User: The target is a carboxypeptidase-like regulatory domain-containing protein from Sanguibacteroides justesenii: MKKTILCCILLCSLLSTDANSTIFSTKPTLYTIMCAILNKTDNTPVEVATLTVKNKTQGGENKFTVNGGLFDLIFEAGTTLELTVEAVGYAAQKQTITITEDDVFIFYMQPE

The starting 72-residue minibinder is: DIREILEIYREALEEGGLEEYFKKNPEIKARRIYPPVKYDPKTGVYFIPGPFELRSKKALRKAIEALEKMLQ

A model of the two together, with the target as the first chain:
Amino acid sequence: MKKTILCCILLCSLLSTDANSTIFSTKPTLYTIMCAILNKTDNTPVEVATLTVKNKTQGGENKFTVNGGLFDLIFEAGTTLELTVEAVGYAAQKQTITITEDDVFIFYMQPE
Amino acid sequence: DIREILEIYREALEEGGLEEYFKKNPEIKARRIYPPVKYDPKTGVYFIPGPFELRSKKALRKAIEALEKMLQ
């Protein structure tokens, strides 16, 4: 409940910026990346994968399950993330990214 | 499902972005089932299991290219 309330408050602040505050907010700039996890041989989405996100700027690491091969991440501009994707039947793939704008990243998974 | 996402992104690009697309197509927005947006305090990211949070037209063009590859 507390984590959900915190997420809702943060999201409401982002959504409310257009309505209540002067548009020139001092809040941290957040960017969205869309990520795709594809079979390198045929470009089909990998149905189930484990994503490890390691924040190289702030520290910290966690894992998420990706179903359907598509997900978004939203994080503060200038953050460096190390993203590791693992899926049964594929060699692990790792990308280290630092974003300054919304972007798209593709993990091409090599079948073993 | 990839085809539906691709069609939405193509139309959104012409409308000036996903935000403008969903203003014009509120019934499509209402039919989406999103898992709750999850802020992860360990890493400082929001993980969203599904696409539709891209805001920039440049990123939409790249996403369209990626989705087209999935359908080839």

Where do they meet?

Reply: Binder residues 45 to 48 form a strand that pairs with the target's strand around D72 and I74. Flanking loops reach target N62, T32 and D102, and a helix lies across target M34 and L70. All structures and effects here are predictions, with no binding measurements behind them.

User: Take the best design so far as the reference for each variant. Claim: the S56K variant is a better binder. Agree or disagree?

Reply: Disagree; it is predicted to bind far worse. The binder's S56 rests against target D102 and hydrogen-bonds to it through its backbone. With lysine there is no reliable pose, perhaps because the loop cannot accommodate a long side chain.

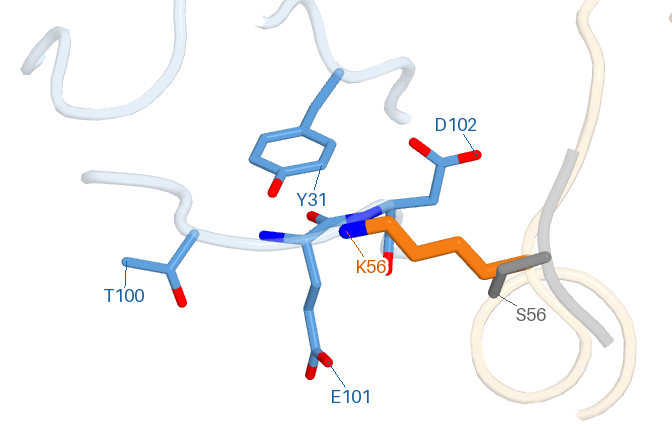
S56K overlaid on the reference pose near target E101 and D102, with the old side chain gray, the new one orange and target residues blue. In every panel, a dashed line is a polar contact in that particular model; the text counts only contacts that most of the models share.

User: True or false: V37P strengthens binding.

Reply: True, predicted binding improves greatly, and this becomes the reference. Neither residue touches the target steadily, and binder P51 and A63 lose target M34, so contacts don't explain the gain. Proline may stiffen the binder's loop.

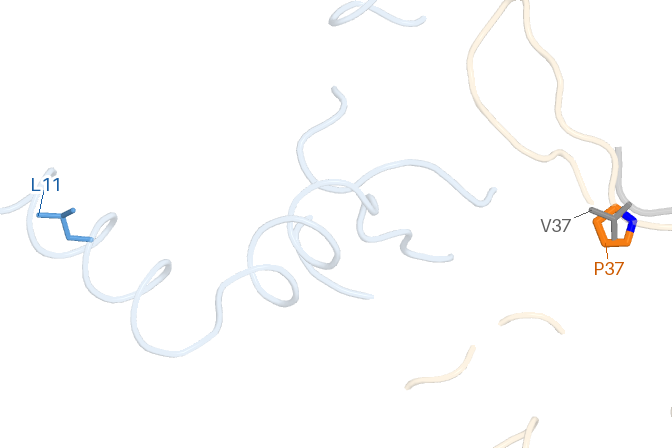
V37P with target L11.

User: Evaluate I48D: better, worse or equivalent?

Reply: Far worse, as modelled. Binder I48 pairs backbones with target D72 and lies against D72 and I74. In this sequence, aspartate holds none of that, and binder D40 lets go of target N62 and F64.

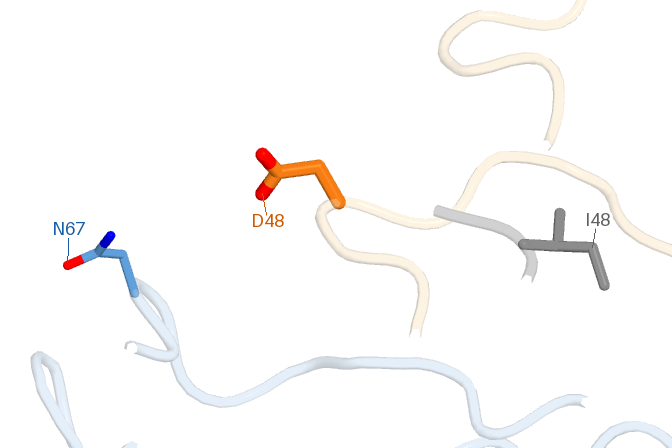
I48D near target N67, with the old binder overlaid on the new pose.

User: Claim: F47M improves on the reference. Agree?

Reply: No, computed binding is far weaker. Binder F47 nestles among target L51, F64, V66, F71 and L73. Methionine reaches only F64 and F71, and the binder shifts. A flexible chain probably fills this hydrophobic patch less well than a ring.

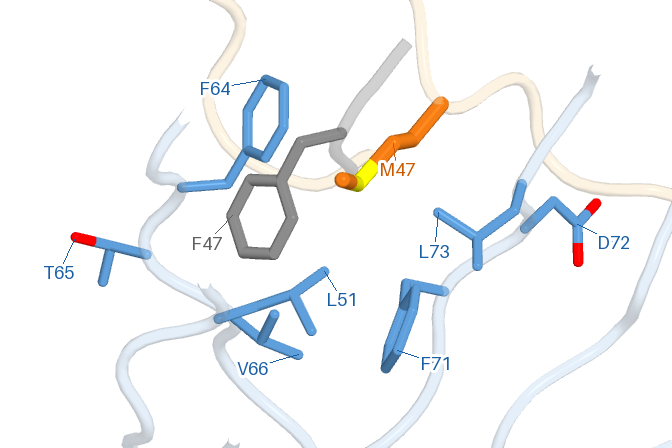
F47M among target L51, F64, V66, F71 and L73.

User: True or false: F47Y with K58L strengthens binding.

Reply: False; predicted binding falls sharply, with no dependable pose. Tyrosine adds a hydroxyl to the ring in that greasy patch, while leucine cannot keep binder K58's salt bridge to target E101. Either could be responsible.

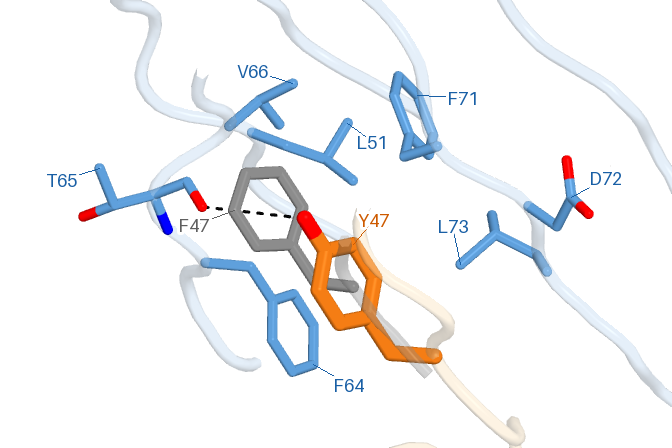
F47Y among target L51, F64, V66, F71 and L73.

User: How does I48R with E53Y compare?

Reply: It is a far worse binder in the prediction. Arginine keeps the backbone pairing with target D72 but loses isoleucine's packing. Binder E53 makes backbone hydrogen bonds to target T32 and D72, which tyrosine only grazes. The two effects can't be separated.

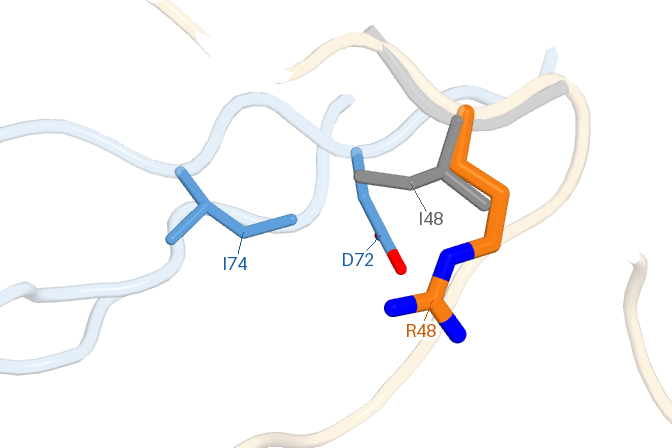
I48R beside target D72 and I74.

User: Claim: K42E with F47L makes a better binder. Agree?

Reply: Disagree; expected binding is far worse, and the pose is uncertain. Glutamate reverses the charge of a binder residue lying against target N62, and leucine removes the ring at 47. Losing that ring is a plausible cause, given F47M.

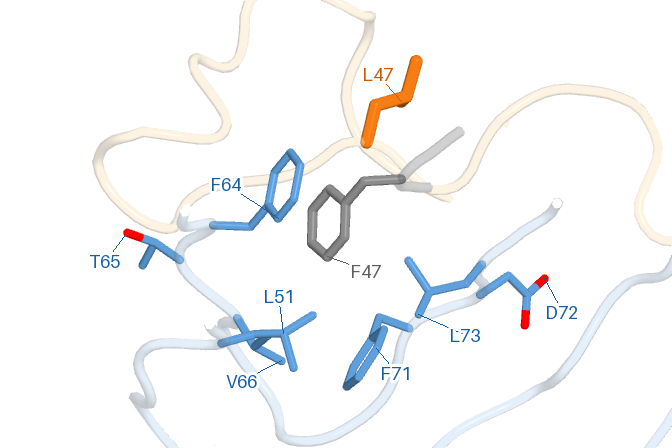
F47L overlaid on the reference pose among target L51, F64, V66, F71 and L73.

User: True or false: Y46F with K58I improves binding.

Reply: False; it is predicted to be far weaker, with no trustworthy pose. Binder Y46, which pairs with and leans on target I74, loses its hydroxyl, and position 58 loses the charge that meets target E101. Neither is tested alone.

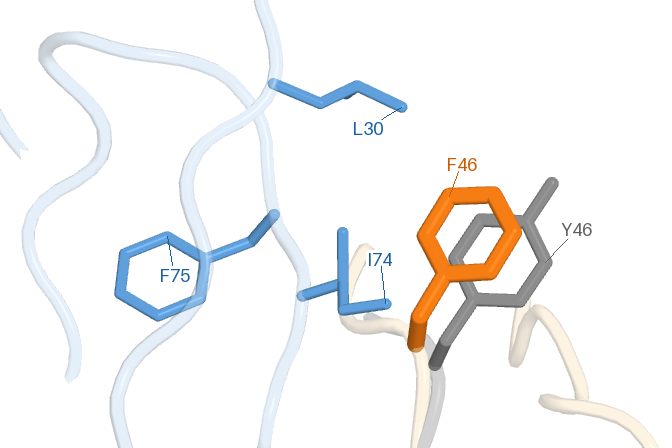
Y46F overlaid on the reference pose near target L30, I74 and F75.

User: Evaluate E53G with A66V.

Reply: A better binder by prediction, and the new reference. Glycine keeps the backbone bonds to target T32 and D72 while removing a negative charge near D72. Valine sits against target I106, which alanine hardly reaches, and binder Y9 and P51 pick up target M34. Either substitution could supply the gain.

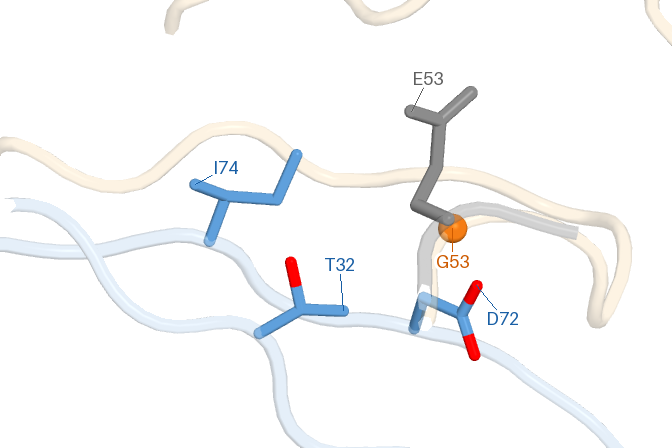
E53G with target T32, D72 and I74.

User: Claim: R55K beats the reference. Agree?

Reply: Disagree; predicted binding is about equal, so the reference stays. Both residues bond to target D102 through the backbone and carry a positive charge, which may explain the tolerance.

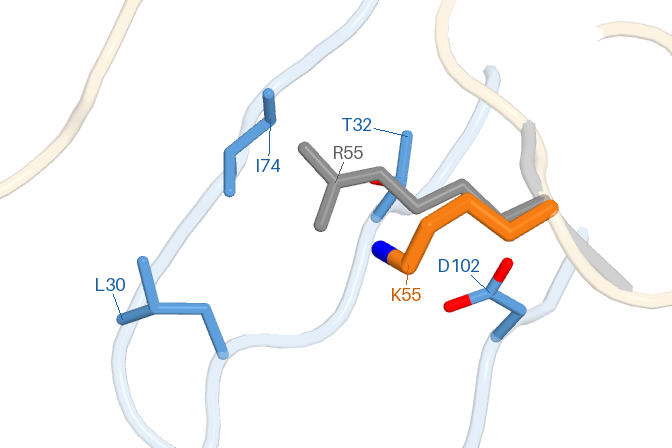
R55K with target L30, T32, I74 and D102.

User: True or false: G44Y strengthens binding.

Reply: False; computed binding is essentially unchanged, and glycine stays. Binder G44 just brushes target I74 and F75. Tyrosine finds target Q58, but binder V45 loses target L73, possibly offsetting the new contact.

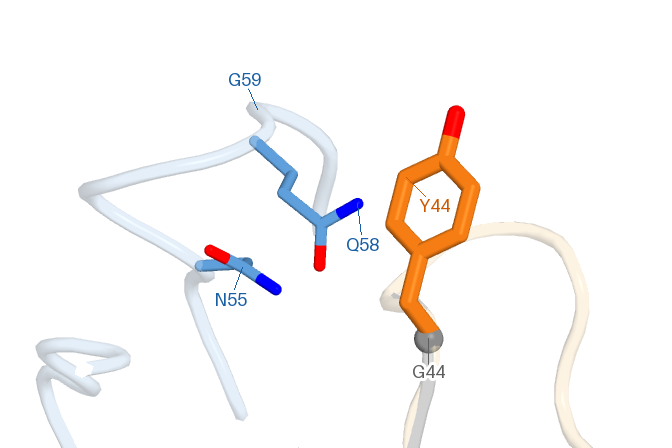
G44Y near target N55, Q58 and G59.

User: Is D40T better, worse or equivalent?

Reply: Worse, in the model. Binder D40 hydrogen-bonds to target N62 and lies against N62 and F64. Threonine makes no lasting contact, and binder K42 and T43 lose some packing too, suggesting that aspartate positions this loop.

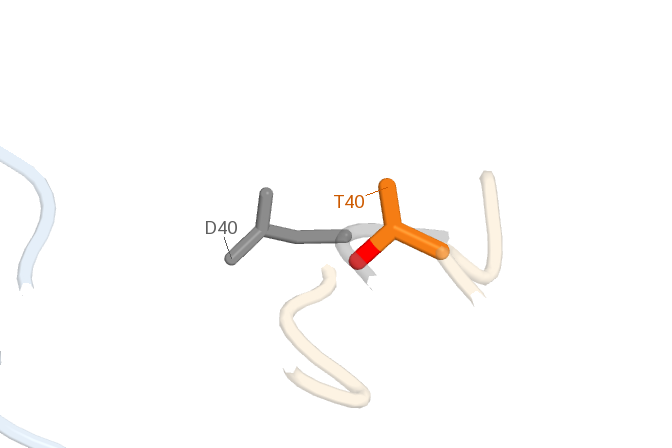
D40T, with the old binder overlaid on the new pose and no target residue close enough to draw.

User: Claim: T43N with L67M binds better. Agree?

Reply: Disagree; it is predicted to bind far worse. Binder T43 tucks against target V53, E61 and N62, with a backbone bond to N55. Asparagine merely skims N55 and Q58, and binder D40 loses target N62. Position 67 touches target L70 either way, so T43N is the likelier cause.

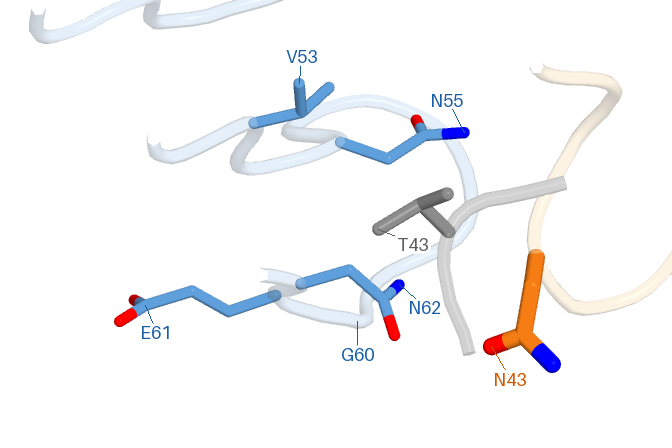
T43N with target V53, N55, E61 and N62.

User: True or false: F52L with L54G improves binding.

Reply: False; expected binding is about the same, and neither is kept. Binder position 52 retains its backbone bond to target D72. Glycine trades L54's packing on target T32, I33 and M34 for a backbone bond to T32, while binder R55 swaps its bond to target D102 for a salt bridge with D72. The loop seems able to compensate.

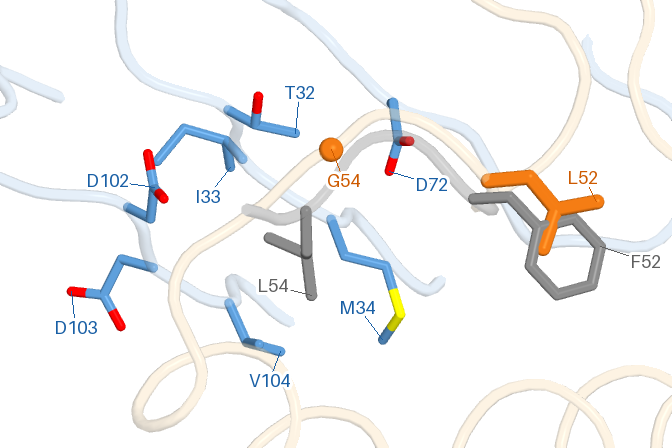
F52L and L54G with target T32, I33, M34, D72 and D102.

User: Evaluate F47M with F52S.

Reply: A far worse binder, as predicted. Serine still hydrogen-bonds to target D72, but methionine misses target L51 and L73. The binder shifts and its D40 loses its contacts, much as with F47M alone.

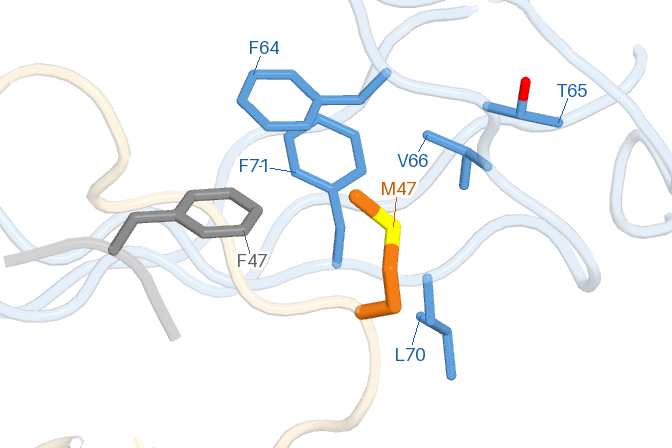
F47M near target F64, V66 and F71, with the old binder overlaid on the new pose.

User: Claim: Y9K is an improvement. Agree?

Reply: Disagree; modelled binding is worse. Binder Y9 rests on target M34, which lysine scarcely touches, and binder P51 loses target M34 and L70. The ring may support that neighbouring loop.

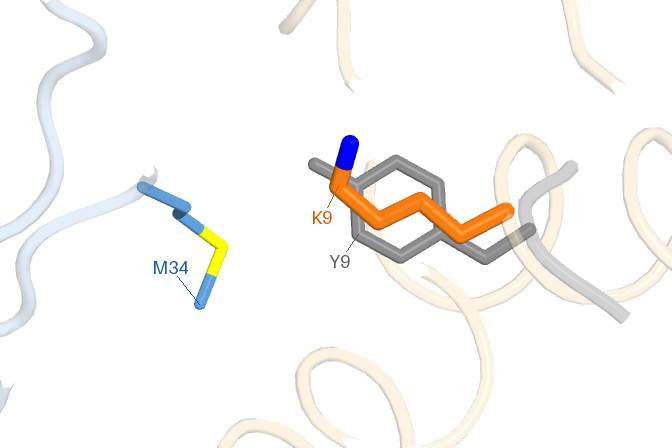
Y9K near target M34, with the old binder overlaid on the new pose.

User: True or false: G53Y with A63W strengthens binding.

Reply: False; predicted binding is far weaker. Tryptophan spreads beyond alanine's contact with target M34 to C35, A36, L70 and V104. However, position 53 loses its bond to target T32, and binder L54 slips off T32 and I33. The added bulk may displace the loop.

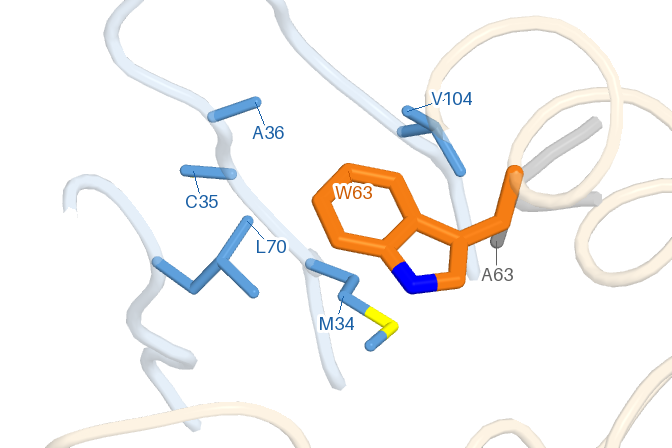
A63W with target M34, C35, A36, L70 and V104.

User: Evaluate I48D on the current reference.

Reply: This time it is predicted to bind far better, and becomes the reference. Aspartate keeps the backbone pairing with target D72 despite their like charges, though it loses I74. Binder I2 gains target L70 and binder L54 gains D102, while Y9 and P51 leave target M34. These contacts don't clearly explain the gain. The background now includes E53G and A66V, so removing E53's charge may make aspartate acceptable.

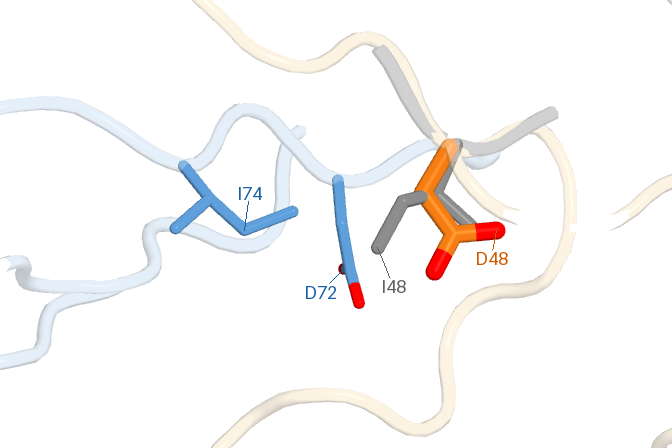
I48D beside target D72 and I74.

User: Claim: D48K makes a better binder. Agree?

Reply: Disagree; computed binding is far worse. Although lysine could attract target D72, it makes no stable contact, the backbone pairing there disappears, and binder D40 loses target N62 and F64. Charge alone appears a poor guide here.

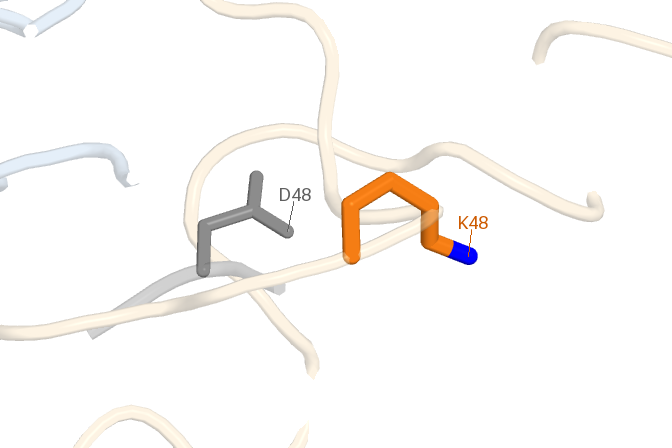
D48K, with the old binder overlaid on the new pose and no target residue close enough to draw.

User: Which design is best overall?

Reply: The one carrying V37P, I48D, E53G and A66V, which has a confidently modelled interface and is predicted to bind far better than the start: DIREILEIYREALEEGGLEEYFKKNPEIKARRIYPPPKYDPKTGVYFDPGPFGLRSKKALRKAIEVLEKMLQ

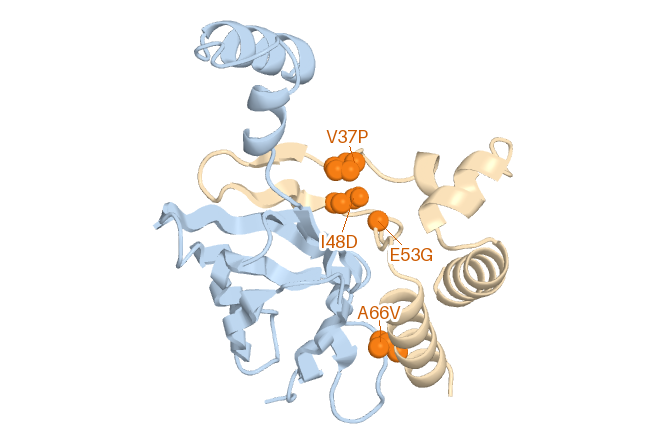
The final complex, with the target pale blue, the binder pale orange and the substituted side chains as orange spheres.

User: What does this target want from a binder?

Reply: The predictions favor a strand paired with target D72 and I74, with phenylalanine at binder position 47 filling the neighbouring hydrophobic patch. They favor binder D40 and T43 around target N62, a small S56 beside target D102, and proline at binder position 37. Glycine at 53 and valine at 66 help as a pair, and aspartate at 48 is favored only with them present. Binder Y46 and K58 are safest kept, though neither is changed alone, while positions 44, 52, 54 and 55 tolerate the substitutions tried.

The predictions argue against replacing F47, against lysine at binder positions 9, 48 or 56, and against the bulky pair G53Y and A63W. Extra contacts or an attractive charge count for little when the strand pairing or its flanking loops are disturbed.